Client: The target is an iron-sulfur cluster assembly protein from a Candidatus Bathyarchaeota archaeon: MPVDESKLSEEERIVYNALKDIRDPELGFSIVEAGFIDEVKVEDGRARIIYHLSAPFCPPIFALQIGLDIKHKLHSLPFIRESEVILVDHWQSEEINKAIRDYKP

The starting nanobody is: DVQLVESGGGLVQPGGSLRLSCAASESIAGLGVMAWYRQGPGEQRELVAVILSGGTTVYADSVKGRFTISRDNAKNMVYLLMSNLRPEDTAVYYCNRYHGEPWGQGTQVTVSS

A model of the two together, with the target as the first chain:
Amino acid sequence: MPVDESKLSEEERIVYNALKDIRDPELGFSIVEAGFIDEVKVEDGRARIIYHLSAPFCPPIFALQIGLDIKHKLHSLPFIRESEVILVDHWQSEEINKAIRDYKP
Amino acid sequence: DVQLVESGGGLVQPGGSLRLSCAASESIAGLGVMAWYRQGPGEQRELVAVILSGGTTVYADSVKGRFTISRDNAKNMVYLLMSNLRPEDTAVYYCNRYHGEPWGQGTQVTVSS
Repeated sequence: MPVDESKLSEEERIVYNALKDIRDPELGFSIVEAGFIDEVKVEDGRARIIYHLSAPFCPPIFALQIGLDIKHKLHSLPFIRESEVILVDHWQSEEINKAIRDYKP
Repeated sequence: DVQLVESGGGLVQPGGSLRLSCAASESIAGLGVMAWYRQGPGEQRELVAVILSGGTTVYADSVKGRFTISRDNAKNMVYLLMSNLRPEDTAVYYCNRYHGEPWGQGTQVTVSS
């Protein structure tokens, strides 16, 4: 289900809008406008983003780039101290999520 | 700013091998994600391989199984071992941290018979 913008808090809306600038590295569309974001939660400076891609077999390097770009964008926001960015529904999600967790923006 | 100097490129025949090196002006142990990119003639720079501080690696499909990224934190070096090279691998190769600036001059790899 796409994120329901009417239910986002003020900080969650700021995060969601910031993610709109992130482009799919293969096809160039906004990942938000394409519906790839499944969850945006922000509490006490901690952000949680869940995302997916158009297919479970999308090239892993592109799936990783999107996750790293999300994490980088989150930490550009002054009210974010910690983040959790989770890829779902990808055949290499375990390895990609390990890499995202290791990334220190 | 972190300064990066790429080296090890050259002219090689299809099926050949090269090892690229990247020397960083600062300790790479603290830089996190390091990457190799390449830019072919008239093309945009593209991500080729990624290595995290913990050693996890991810590759573009076009090079997986042929290229190996590695890092030596003690020597402050990142490497790209390229094998079974193809003409489409012809490009200027750059290393950087993910979302890093500035870029080095790169090192040219030309695969031609």

Where do they meet?

Consultant: On a mostly helical target surface. Leu64, Leu68 and Tyr103 offer nonpolar contact, bordered by Asp69, His72, Lys98 and Asp102. Numbering runs sequentially along each chain, not by an antibody scheme. Every structure and binding effect here is a computational prediction, not a measurement. Each trial is compared with the baseline, the best design so far.

Client: Would L52F, in CDR2, be expected to raise or lower binding?

Consultant: Lower it, most likely. The binder's Leu52 rests against target Ala99 and Asp102. Phenylalanine keeps those and reaches Leu64, Leu68 and Tyr103, so the contacts don't explain the loss. We keep leucine.

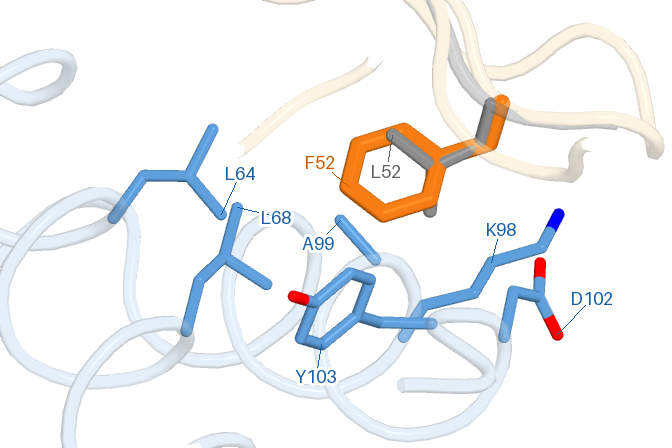
L52F near target Leu64, Leu68, Ala99, Asp102 and Tyr103, with the old side chain gray, the new one orange and the target blue. Throughout, dashed lines are the polar contacts of just the one model drawn; the text counts only contacts that most of the models share.

Client: Would you expect Y98F, in CDR3, to help the binder engage?

Consultant: No, predicted engagement is about the same. The binder's Tyr98 hydrogen-bonds to target Asp69 and the Gln65 backbone. Phenylalanine loses those bonds but still lies against Gln65, Leu68 and Tyr103, suggesting the ring does much of the work. Tyrosine stays.

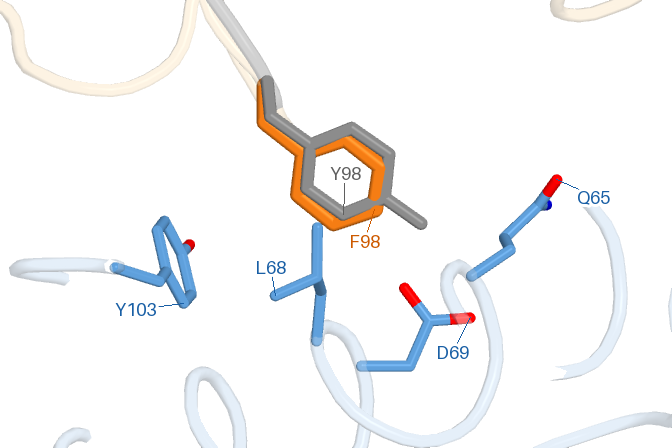
Y98F beside target Gln65, Leu68, Asp69 and Tyr103.

Client: Would V58P/Y59W/Y98W loosen the hold?

Consultant: Yes, the predicted hold loosens greatly, and no reliable complex emerges. In CDR2, Val58 covers target Pro60, Ile61 and Leu64, while Tyr59 only grazes Ile61. Proline may distort that strand, or either tryptophan may fit poorly, but we can't separate the effects.

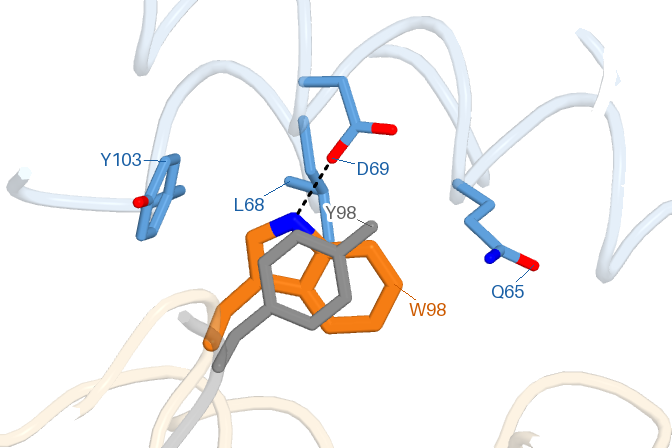
Y98W with target Gln65, Leu68, Asp69 and Tyr103.

Client: Would V33L, in CDR1, be expected to raise or lower binding?

Consultant: Raise it, most likely. Valine touches only target Tyr103, while the longer leucine also reaches Leu68, probably filling out the nonpolar patch. This becomes the baseline.

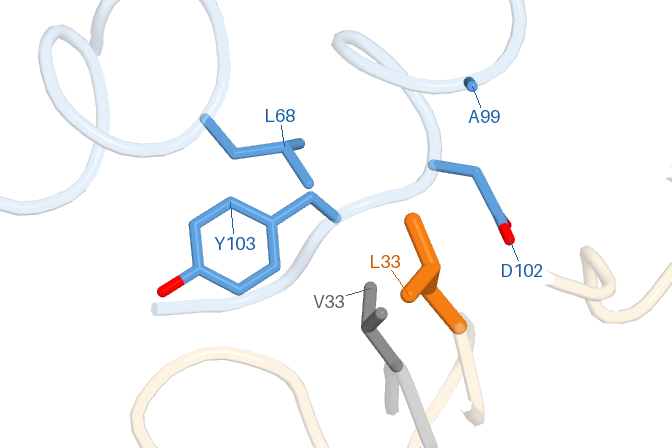
V33L near target Leu68, Ala99, Asp102 and Tyr103.

Client: Would L33K/L52V/Y98N help engagement?

Consultant: No, it should hinder it severely, with no dependable placement. The binder's Leu33 and Tyr98 both lean on target Leu68 and Tyr103, and Leu52 on Lys98, Ala99 and Asp102. Charged, polar or shorter replacements plausibly undo that packing, though no single edit can be blamed.

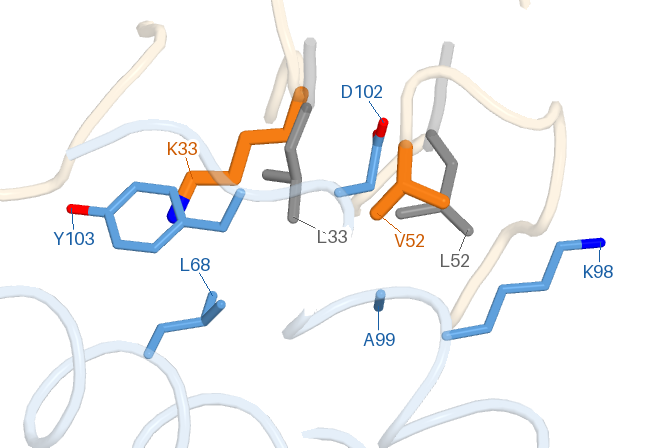
L52V and L33K, laid onto the earlier design's pose, near target Leu68, Lys98, Ala99, Asp102 and Tyr103.

Client: Would H99E, in CDR3, loosen the hold?

Consultant: Yes, sharply, in the prediction, and the binding geometry becomes uncertain. The binder's His99 hydrogen-bonds to target Asp69 and sits against His72. Glutamate probably brings negative charge too near that aspartate.

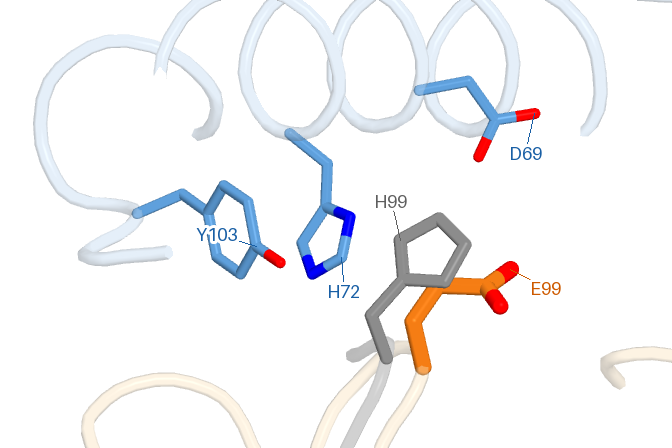
H99E near target Asp69, His72 and Tyr103.

Client: Is L33I predicted to raise or lower binding?

Consultant: Lower it, most likely. Isoleucine keeps target Leu68 and Tyr103 and adds Asp102, but the binder's Tyr98 stops packing against Asp69. Branching next to the backbone, as in valine, may fit less well. Leucine stays.

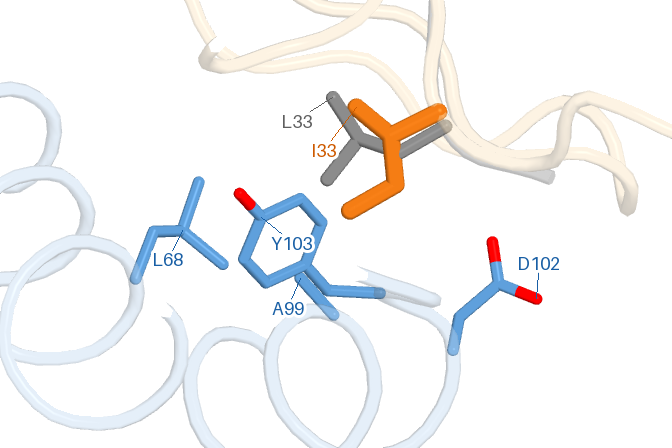
L33I near target Leu68, Ala99, Asp102 and Tyr103.

Client: Would L31Y, in CDR1, help engagement?

Consultant: No, it should hinder it. Leucine just brushes target Lys104, and tyrosine finds no lasting partner. Meanwhile the binder's Ser53 loses its hydrogen bonds to target Asp102, and Leu52 loses contact with target Lys98. The larger ring may shift the neighboring loops.

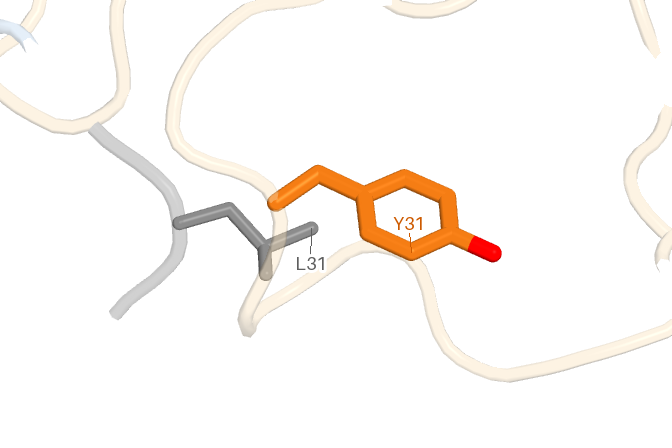
L31Y, with no target residue close enough to draw.

Client: Would G30E/G32R/Y98E loosen the hold?

Consultant: Yes, the modelled hold is far weaker, with no trustworthy arrangement. In CDR1, Gly30's backbone bonds to target Lys104, and Gly32 skims Asp102. Replacing glycines may strain the loop, and glutamate at 98 trades a ring for a charge near target Asp69. Any of these could contribute.

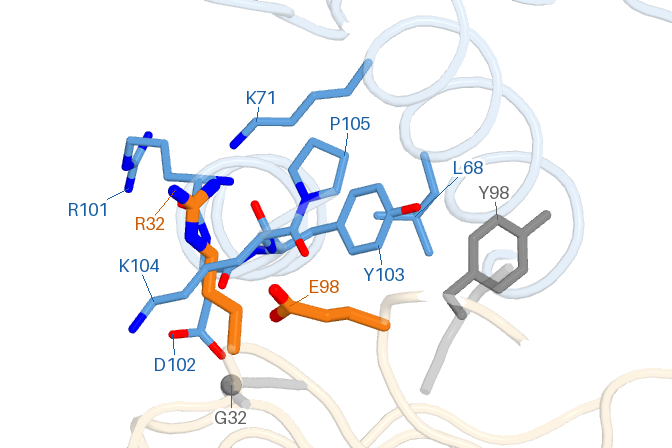
Y98E and G32R, laid onto the earlier design's pose, near target Leu68, Lys71, Arg101, Asp102, Tyr103 and Lys104.

Client: Would H99R be expected to raise or lower binding?

Consultant: Raise it greatly, most likely. Histidine's hydrogen bond to target Asp69 becomes a salt bridge, and contact with His72 remains. Arginine's long, positively charged side chain appears well suited to that acid. The baseline now carries V33L/H99R.

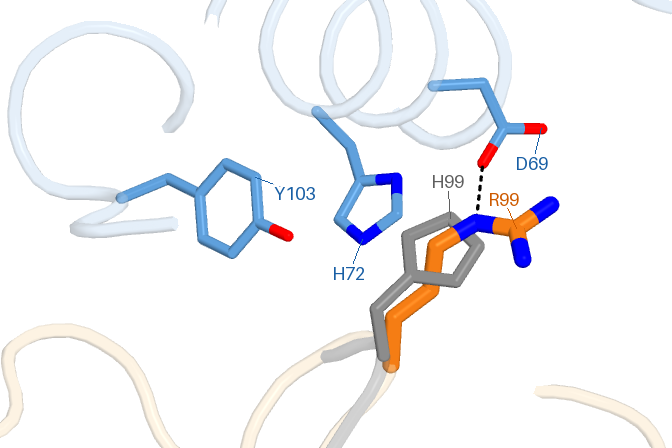
H99R near target Asp69, His72 and Tyr103.

Client: Would Y98F help on this baseline?

Consultant: No, it should hinder engagement. The ring's packing and the backbone bond to target Tyr103 survive, but the hydrogen bonds to Gln65 and Asp69 go. The earlier trial loses those too without a clear cost, so the hydroxyl's value seems to depend on context.

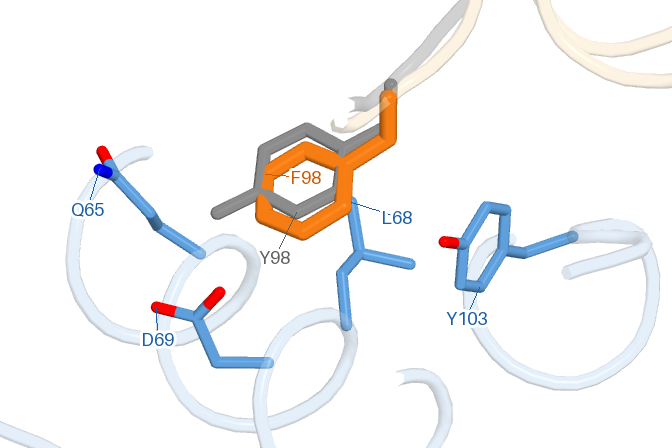
Y98F with target Gln65, Leu68, Asp69 and Tyr103.

Client: Would Y98M loosen the hold?

Consultant: Yes, the predicted loss is large, with no convincing fit. Methionine is nonpolar but lacks tyrosine's flat ring, which spans target Gln65, Leu68, Asp69 and Tyr103. Since phenylalanine costs less, shape probably matters beyond hydrophobicity.

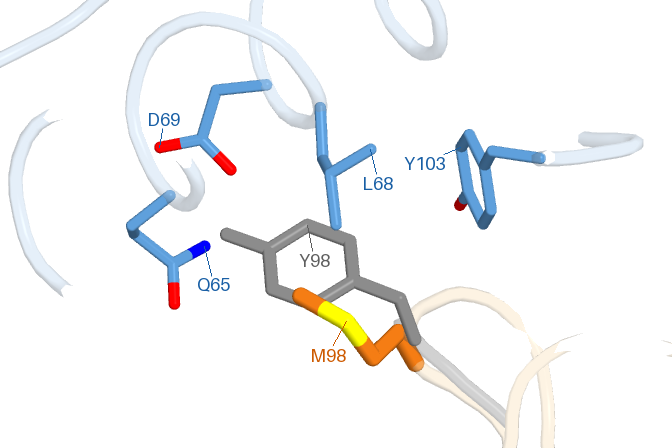
Y98M near target Gln65, Leu68, Asp69 and Tyr103.

Client: Is R99Y predicted to raise or lower binding?

Consultant: Lower it, most likely. Tyrosine still touches target His72 and hydrogen-bonds to Asp69, but the salt bridge is gone. A neutral donor seems a poorer partner than a positive charge, so arginine stays.

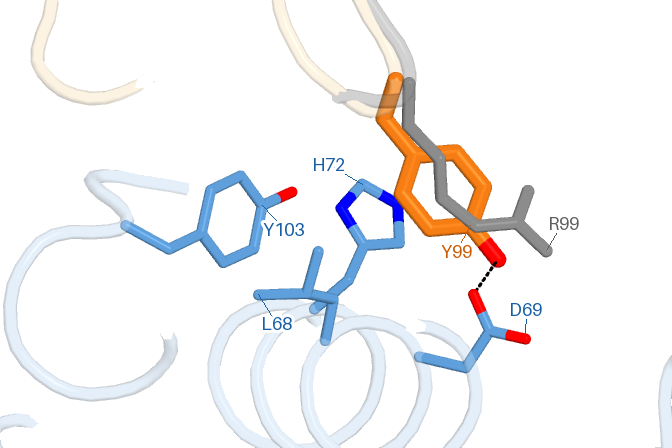
R99Y near target Leu68, Asp69, His72 and Tyr103.

Client: Would Y98K help engagement?

Consultant: No, it should hinder it heavily, and the binder has no clear placement. Lysine could in principle pair with target Asp69, but it probably cannot replace the ring against Leu68 and Tyr103.

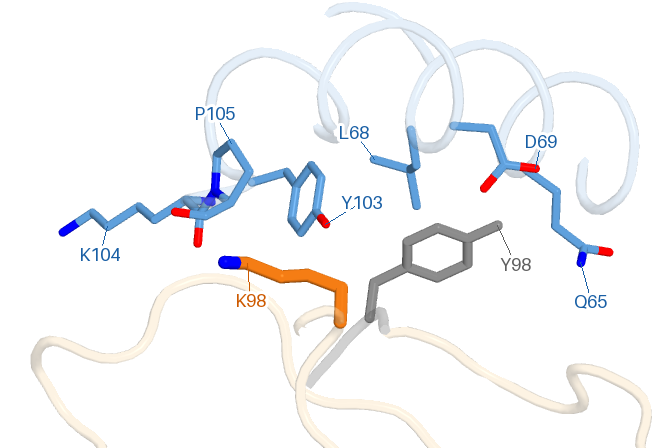
Y98K, laid onto the earlier design's pose, near target Gln65, Leu68, Asp69, Tyr103, Lys104 and Pro105.

Client: Would L33A/L52F/V58I loosen the hold?

Consultant: Yes, it is predicted to loosen greatly. The binder's Ala33 loses target Leu68 and Asp102. Phe52 trades target Lys98 and Asp102 for Leu64, Leu68 and Tyr103, while Ile58 adds Ile96. Backbone bonds from the binder's Gly30 and Ser53 also disappear. L52F is unfavorable alone, but its share here is unknown.

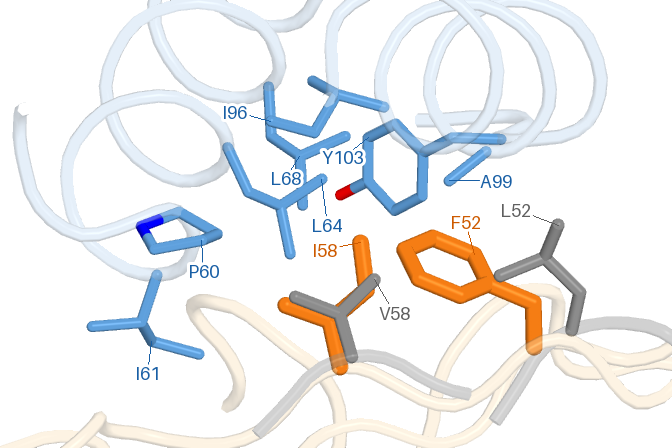
V58I and L52F near target Pro60, Ile61, Leu64, Leu68, Ile96, Ala99 and Tyr103.

Client: Would L33H/T56S/Y98I be expected to raise or lower binding?

Consultant: Lower it greatly, most likely, leaving no credible complex. Thr56, in CDR2, hardly meets target Glu95 and Lys98. The other edits replace the leucine and tyrosine covering target Leu68 and Tyr103, which makes them likelier causes, though neither is isolated.

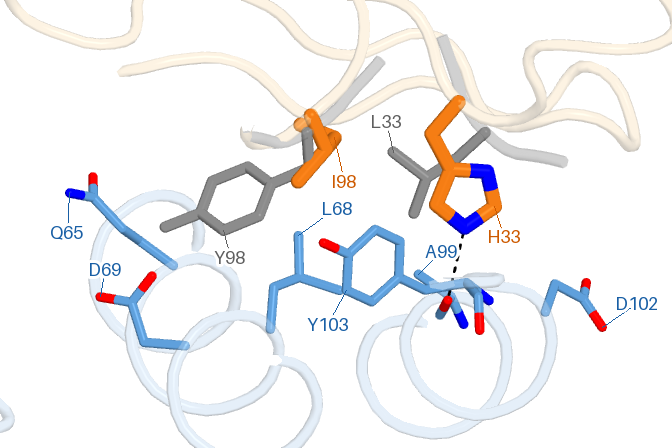
Y98I and L33H near target Gln65, Leu68, Asp69, Ala99, Asp102 and Tyr103.

Client: Would G54D/V58I/G100A help engagement?

Consultant: Yes, it should help. In CDR2, Asp54 forms a salt bridge with target Lys98 where glycine has no steady contact. Ile58 keeps target Leu64 and exchanges Pro60 and Ile61 for Glu95 and Ile96. CDR3 position 100 stays clear of the target, and the binder's Tyr98 lets go of Gln65. The charge pair and new packing are plausible reasons, but no edit earns the credit alone. All three join the baseline.

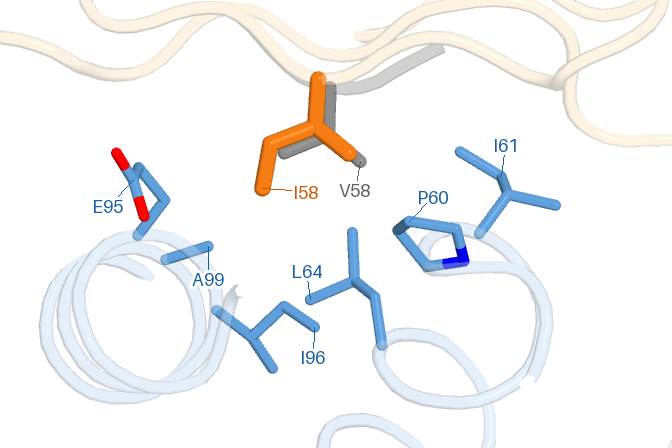
V58I near target Pro60, Ile61, Leu64, Glu95, Ile96 and Ala99.

Client: Would V50M, in CDR2, loosen the hold?

Consultant: Yes, the predicted hold is much looser. Valine touches target Leu64. Methionine adds Leu68, and the binder's Tyr98 regains Gln65, so lost contacts aren't the explanation. Crowding is possible, and valine stays.

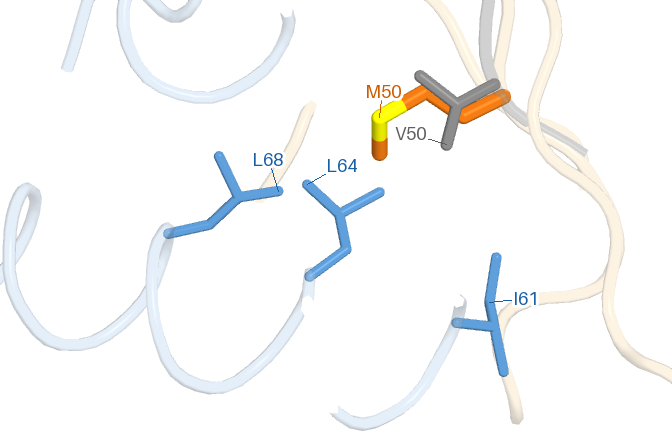
V50M near target Ile61, Leu64 and Leu68.

Client: Is L33A/D54G/R99H predicted to raise or lower binding?

Consultant: Lower it greatly, most likely, with no reliable docking. The edits remove the side chains that form salt bridges to target Lys98 and Asp69 and shorten the one reaching Leu68. The losses probably combine.

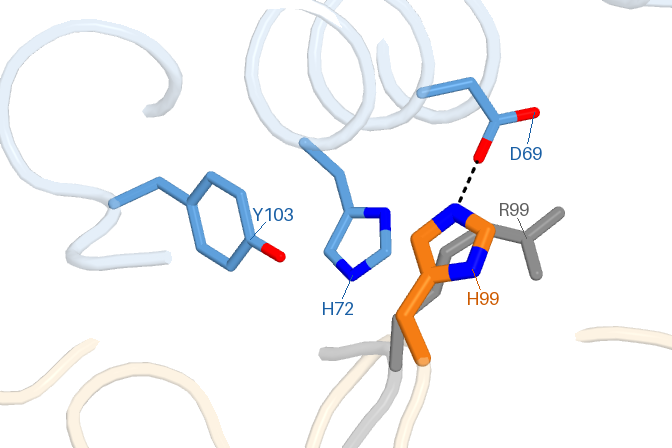
R99H near target Asp69, His72 and Tyr103.

Client: Which design is best overall?

Consultant: The one carrying V33L/G54D/V58I/H99R/G100A. It is predicted to bind far better than the start, with a confidently modelled interface.

Its sequence is: DVQLVESGGGLVQPGGSLRLSCAASESIAGLGLMAWYRQGPGEQRELVAVILSDGTTIYADSVKGRFTISRDNAKNMVYLLMSNLRPEDTAVYYCNRYRAEPWGQGTQVTVSS

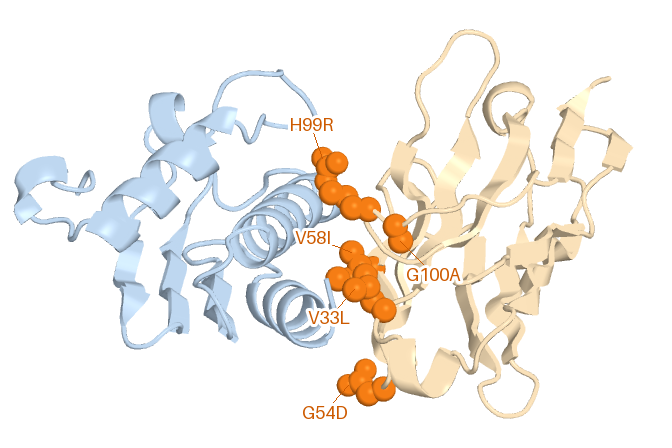
The whole final complex, with the target pale blue, the binder pale orange and side chains that differ from the start as orange spheres.

Client: So what does this target want from a binder?

Consultant: The predictions favor a closely fitted nonpolar center with complementary charges around it. In the center, they prefer leucine at binder position 33 and tyrosine at 98, covering target Leu68 and Tyr103. Phenylalanine is the only near substitute seen for that tyrosine. The binder's Val50 and Leu52 supply modestly sized packing against target Leu64 and Ala99.

Around the center, they favor arginine at binder position 99 facing target Asp69, and retain the hydrogen bonds from Ser53 to target Asp102 and from Gly30 to target Lys104. Aspartate at 54, facing target Lys98, and isoleucine at 58 are supported only as a group with alanine at 100.

They disfavor an acid facing Asp69, non-aromatic residues at binder position 98, and the bulkier replacements tried at 31, 50 and 52. Touching more of this target does not by itself improve predicted binding.